Side-chain swaps in a minibinder against a ribbon-helix-helix protein

Our target is a ribbon-helix-helix domain-containing protein from Alphaproteobacteria. Its binding site is a largely hydrophobic helical surface, bordered by loops and charged side chains.

Target sequence: MADGRPVKRSLTLRGHRTSVSLEDAFWTAFRDMAKARGQTLNGLASEIDEGRESDIGLASAIRVAVLRHAQGRGG

Starting minibinder, 76 residues: SPEERARYAADALLLAQGLLAVENASSLEELRREYRRHLEELRRRGRPDTAESYSRELEAMYRRRLRKLRRREAAQ

The predicted pose of the binder on its target:
């Protein structure tokens, strides 16, 4: 297993390759979120990308989405 | 090592908590308070190799949120 540092992860959004640097913990949580919602990783990433209100980076948008998802389950 | 993974996971959680708090801030006062609090946590508790990059991510979110809230208040 990786040491937990952000790692470049490949995604394809609407036919375009992109990458995000995400920690293993967040990448794993992102994959789990997609599974829980019955979505592909690319599908969930596209949804998050489309829902962004600002020009924040996709990696940070994913981190927020994952944390919000986890908090909804915990509380 | 398990300990090293736990430390990086903790740093990632600090960042995510800060990003969410800044995104959810509903006033300029709350935004500045939450940003300063979480930036301090990252600098104090974060590992040196991630703390700097995470601080930049938090600042980017802060600046974007600041612009949005300023526009909203100006329109009122």
């Amino acid at each position: 297993m990786a040491d937990g540092r952000p790692v470049k992860r490949s995604l394809t959004l609407r036919g375009h390759r992109t990458s995000v640097s995400l920690e293993d913990a967040f990448w794993t949580a992102f994959r789990d979120m997609a599974k829980a919602r019955g979505q592909t990783l690319n599908g969930l990433a596209s949804e998050i990308d489309e829902g962004r209100e600002s020009d924040i980076g996709l990696a940070s948008a994913i981190r927020v989405a994952v944390l919000r998802h986890a908090q909804g389950r915990g509380g | 090592s398990p300990e090293e993974r736990a430390r990086y996971a903790a740093d990632a959680l600090l960042l995510a908590q800060g990003l969410l708090a800044v995104e959810n801030a509903s006033s300029l006062e709350e935004l500045r308070r939450e940003y300063r609090r979480h930036l301090e946590e990252l600098r104090r508790r974060g590992r040196p190799d991630t703390a700097e990059s995470y601080s930049r991510e938090l600042e980017a979110m802060y600046r974007r949120r600041l612009r949005k809230l300023r526009r909203r208040e100006a329109a009122q």

The target's helices present Phe26, Ser60, Arg63, Val64, Leu67 and Arg68. Its loops add the stretch from Asp3 to Pro6, along with Glu23, Glu53, Asp55 and Ile56. All structures and binding effects here are computed estimates, untested by experiment. Each variant makes one swap in the current lead, the best design so far, and is compared with it.

1. If we make E57D, do we lose affinity? Prediction: No, we gain a great deal. In the binder's fourth helix, Glu57 hydrogen-bonds to target Ser60. Aspartate keeps that bond, adds one to the backbone of target Gly57, and nestles against Ile56 and Ser60. The shorter side chain probably seats its carboxylate more snugly, though contacts elsewhere also change. This variant becomes the current lead.

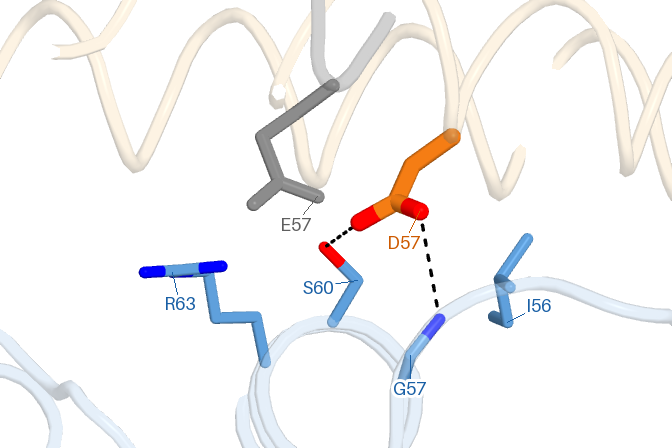
E57D, with the old side chain gray, the new one orange, and target Ile56, Gly57, Ser60 and Arg63 blue. Here and below, any dashes link polar atoms that lie close in one sampled model; only those that persist from model to model count as bonds in the text.

2. If the binder carried A9P, would its binding get stronger? Prediction: Yes, it would. Ala9, in a binder loop, only grazes target Phe26, whereas proline rests against target Gly4. The binder shifts, bringing its Arg7 to target Ala29 and Asp32, and its Tyr8 to target Ala25. Proline restricts the backbone and may hold the loop in a useful shape. We carry it forward.

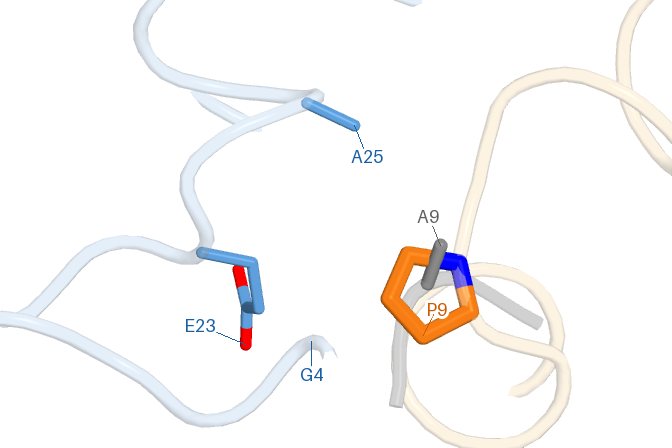
A9P, with target Gly4, Glu23 and Ala25.

3. With M61F, is binding tightened or loosened? Prediction: Tightened, by the look of it. Met61, in the binder's fourth helix, leans on target Ile56. Phenylalanine keeps that contact and also reaches Ser60 and Val64, so its broad ring plausibly covers this mostly nonpolar patch better. The swap joins the current lead.

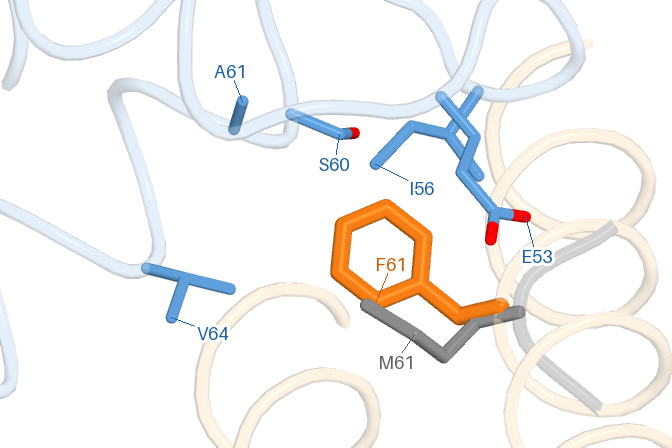
M61F, with target Glu53, Ile56, Ser60, Ala61 and Val64.

4. Is the effect of N24S on affinity positive, negative, or null? Prediction: Essentially null. Asn24, in the binder's second helix, only brushes target Arg68, as does serine. Neither polar side chain seems to contribute much, and we keep asparagine.

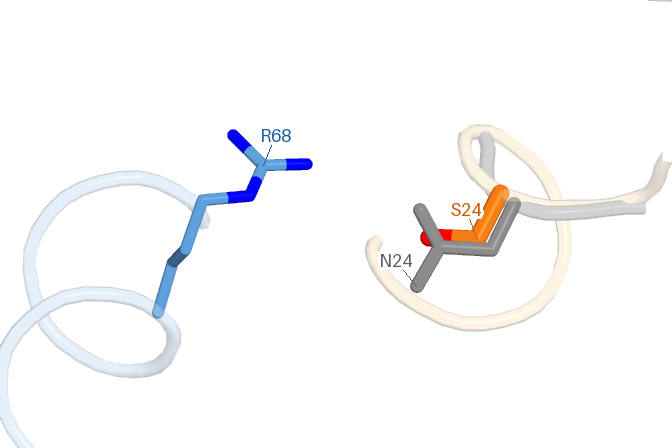
N24S, with target Arg68.

5. What is the expected affinity change for the Y8W variant? Prediction: A decrease. The binder's loop residue Tyr8 lies against target Ala25, Phe26 and Ala29. Tryptophan trades Ala29 for Val66 and Leu67, while binder Arg7 loses its partners and binder Glu4 leaves target Leu67. The larger ring reaches farther but may fit less well. Tyrosine stays.

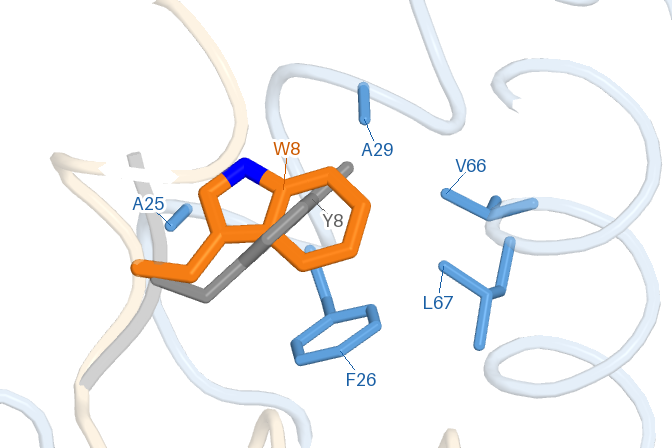
Y8W, with target Ala25, Phe26, Ala29, Val66 and Leu67.

6. Can you explain what R64S does to binding? Prediction: It leaves binding about unchanged. Arg64, in the binder's fourth helix, lies along target Glu53 and Ile56, which serine scarcely reaches. That packing appears dispensable, but removing it gains nothing, so the current lead stands.

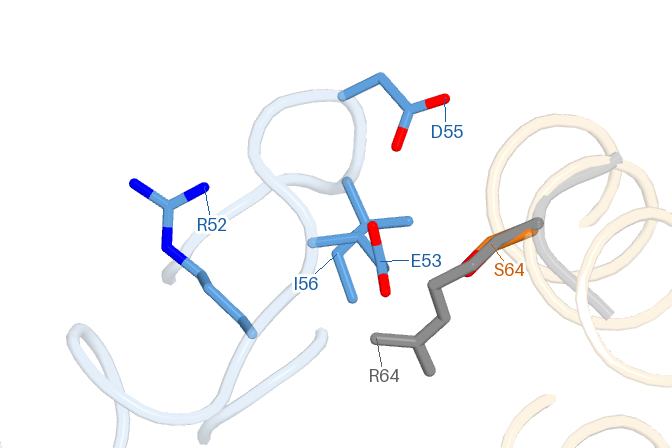
R64S, with target Arg52, Glu53, Asp55 and Ile56.

7. If we make E23G, do we lose affinity? Prediction: Yes, affinity falls. The binder's Glu23, in its second helix, forms a salt bridge with target Arg68, while glycine makes no lasting contact. Binder Asp57 also loses its packing against target Ser60 and a salt bridge to Arg63. The lost charge pairs and glycine's tendency to destabilize helices could both matter. We keep glutamate.

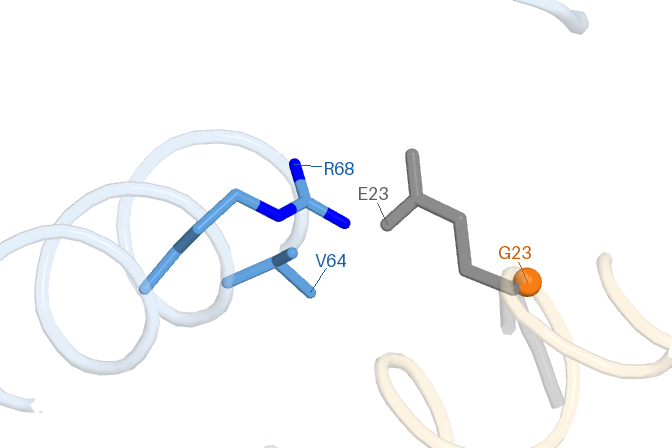
E23G, with target Val64 and Arg68.

8. If the binder carried E23D, would its binding get stronger? Prediction: No, it would stay about the same. Although shorter, aspartate still pairs with target Arg68. Set beside glycine, this suggests that the negative charge matters more than the exact reach. The current lead is unchanged.

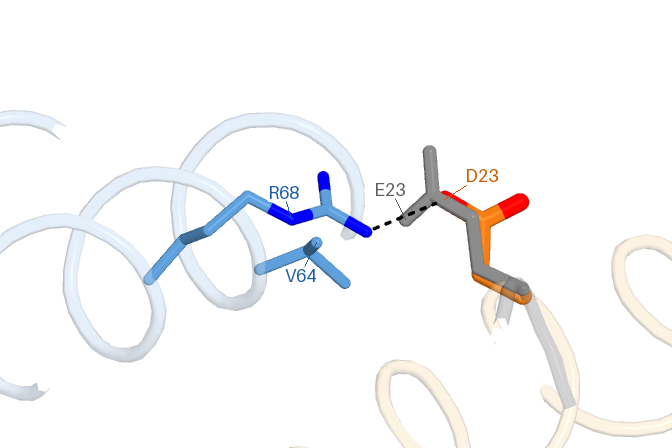
E23D, with target Val64 and Arg68.

9. With F61I, is binding tightened or loosened? Prediction: Loosened, it seems. Isoleucine holds on to target Ile56 but misses Ser60 and Val64, and contacts farther along the binder's fourth helix rearrange. Being hydrophobic is apparently not enough without the ring's reach, so Phe61 remains.

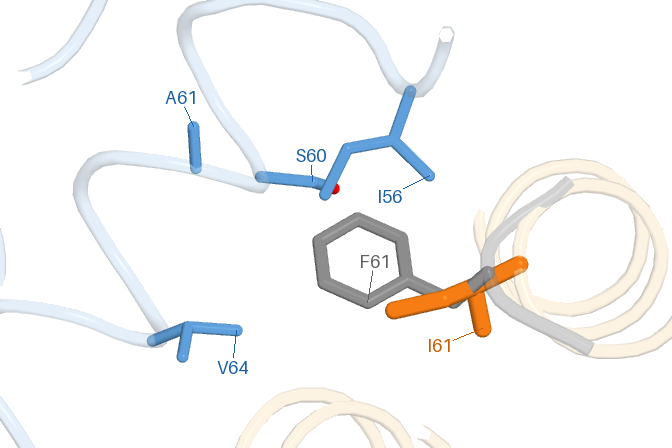
F61I, with target Ile56, Ser60, Ala61 and Val64.

10. Is the effect of A16T on affinity positive, negative, or null? Prediction: Null, or nearly so. Ala16, in the binder's second helix, touches target Phe26, and threonine adds Arg63, Val64 and Leu67. The contacts do not explain why this wider footprint brings no benefit. We keep alanine.

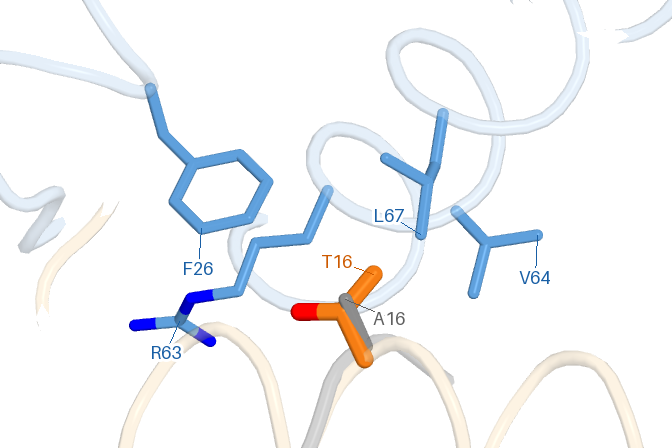
A16T, with target Phe26, Arg63, Val64 and Leu67.

11. What affinity change should we expect for the Y8V variant? Prediction: A decrease. Valine still meets target Ala25 and Phe26 but falls short of Ala29, and binder Glu4 and Arg7 lose the same contacts as with tryptophan. A small branched side chain probably cannot cover the surface that tyrosine's ring does. The swap is dropped.

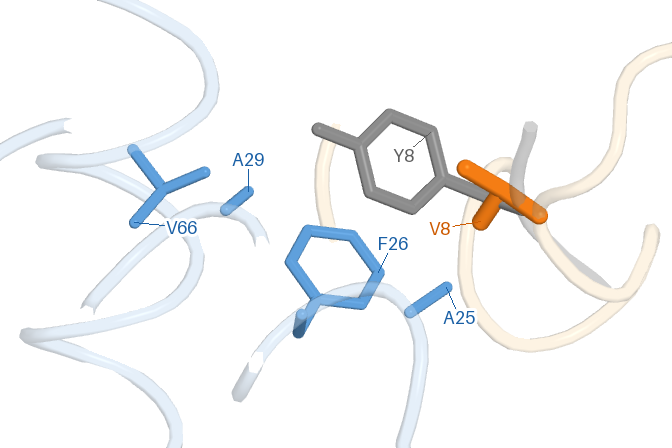
Y8V, with target Ala25, Phe26, Ala29 and Val66.

12. What does R7E do to binding? Prediction: It leaves binding much as it was. Arg7, in the binder's first helix, touches target Ala29 and forms a salt bridge with Asp32. Glutamate gives up both and only skims target Ala25. Binder Glu3 picks up target Ala29 and His69, which may compensate, or the bridge may simply be worth little. Arginine stays.

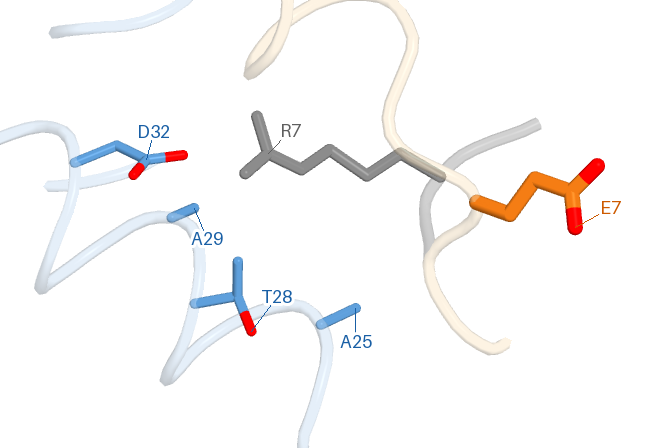
R7E, with target Ala25, Thr28, Ala29 and Asp32.

13. If we make R71H, do we lose affinity? Prediction: No, affinity is kept. This far along the binder's fourth helix, neither arginine nor histidine engages the target consistently, so there is presumably little to gain or lose. The current lead stands.

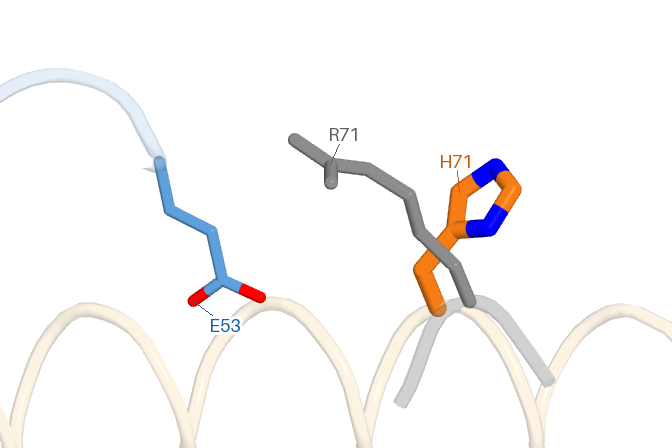
R71H, with target Glu53.

14. If the binder carried F61R, would its binding get stronger? Prediction: No, it would weaken sharply. Arginine still touches target Ile56 and hydrogen-bonds to both the side chain and backbone of Ser60, but the ring's packing against Ser60 and Val64 is gone. The new bonds probably cannot repay that loss plus the cost of bringing a charge into a greasy patch. We keep Phe61.

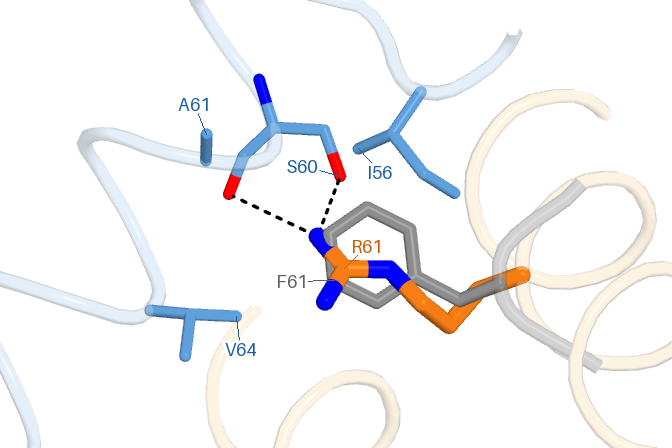
F61R, with target Ile56, Ser60, Ala61 and Val64.

15. With R67Y, is binding tightened or loosened? Prediction: Seemingly neither. Arg67, in the binder's fourth helix, forms salt bridges with target Glu53 and Asp55, whereas tyrosine finds no stable partner. Binder Lys68 now pairs with Glu53, perhaps offsetting the loss. The swap is not carried forward.

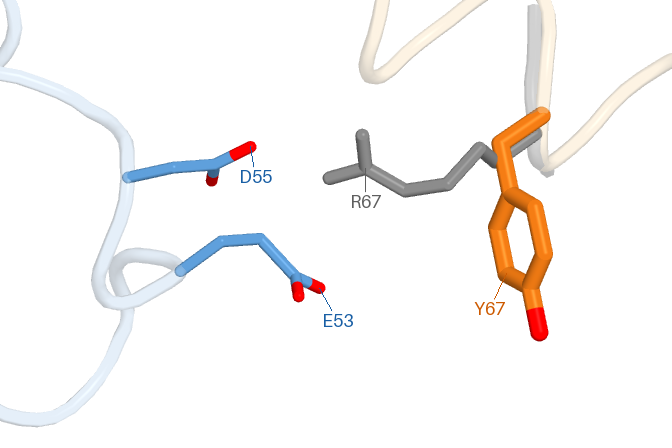
R67Y, with target Glu53 and Asp55.

16. Is the effect of R7K on affinity positive, negative, or null? Prediction: Roughly null. Lysine keeps the positive charge yet loses target Ala29 and Asp32, just grazing Ala25. As with R7E, binder Glu4 also leaves target Leu67. Together, the two variants suggest that these contacts are dispensable. The current lead remains.

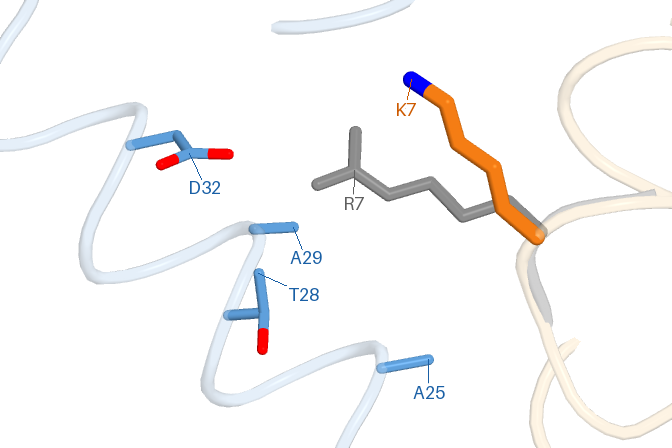
R7K, with target Ala25, Thr28, Ala29 and Asp32.

17. What is the expected affinity change for the Y8L variant? Prediction: A large decrease. Leucine keeps target Ala25 and Phe26 but loses Ala29. Binder Glu4 and Arg7 lose contacts too, but the swaps at position 7 tolerate those losses, which points to the fit of residue 8 itself. The contacts do not show why leucine fares worse than valine. Tyrosine stays.

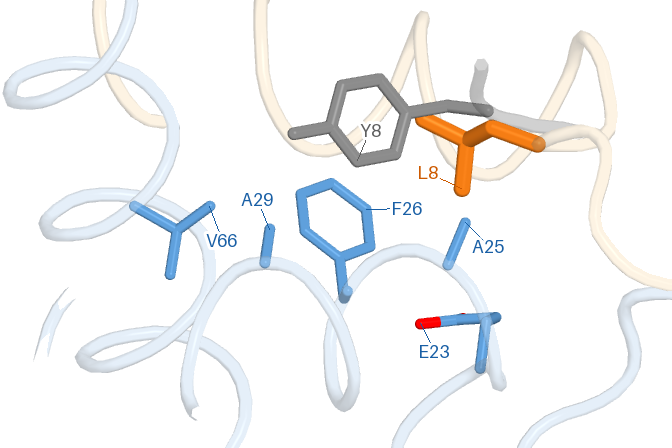
Y8L, with target Glu23, Ala25, Phe26, Ala29 and Val66.

The best design overall carries E57D, A9P and M61F, and is predicted to bind far better than the start.

Final sequence: SPEERARYPADALLLAQGLLAVENASSLEELRREYRRHLEELRRRGRPDTAESYSRDLEAFYRRRLRKLRRREAAQ

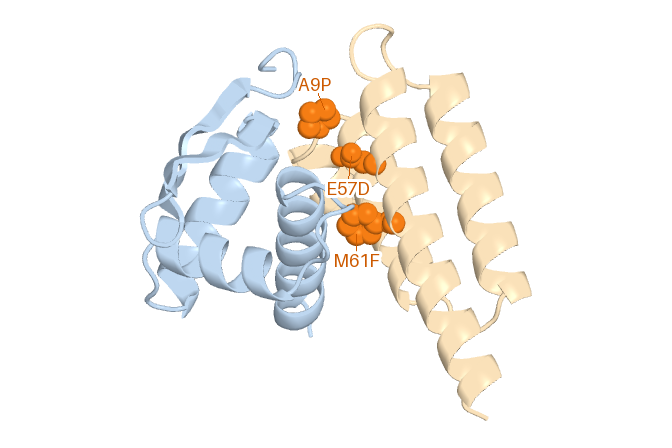
The final complex, with the target pale blue, the binder pale orange, and the side chains changed by E57D, A9P and M61F as orange spheres.

So what does this target want from a binder? The predictions favor two well-fitted rings: phenylalanine at binder position 61, spanning target Ile56, Ser60 and Val64, and tyrosine at position 8, against target Ala25, Phe26 and Ala29. They also favor a short acidic side chain at 57, beside target Ser60 and Arg63, proline in the loop at 9, and either acidic residue at 23, facing target Arg68.

Binder positions 7, 16, 24, 64, 67 and 71 tolerate the swaps tried, so a contact in a model need not add predicted affinity. The predictions argue against isoleucine and especially arginine at 61, against tryptophan, valine and especially leucine at 8, and against glycine at 23.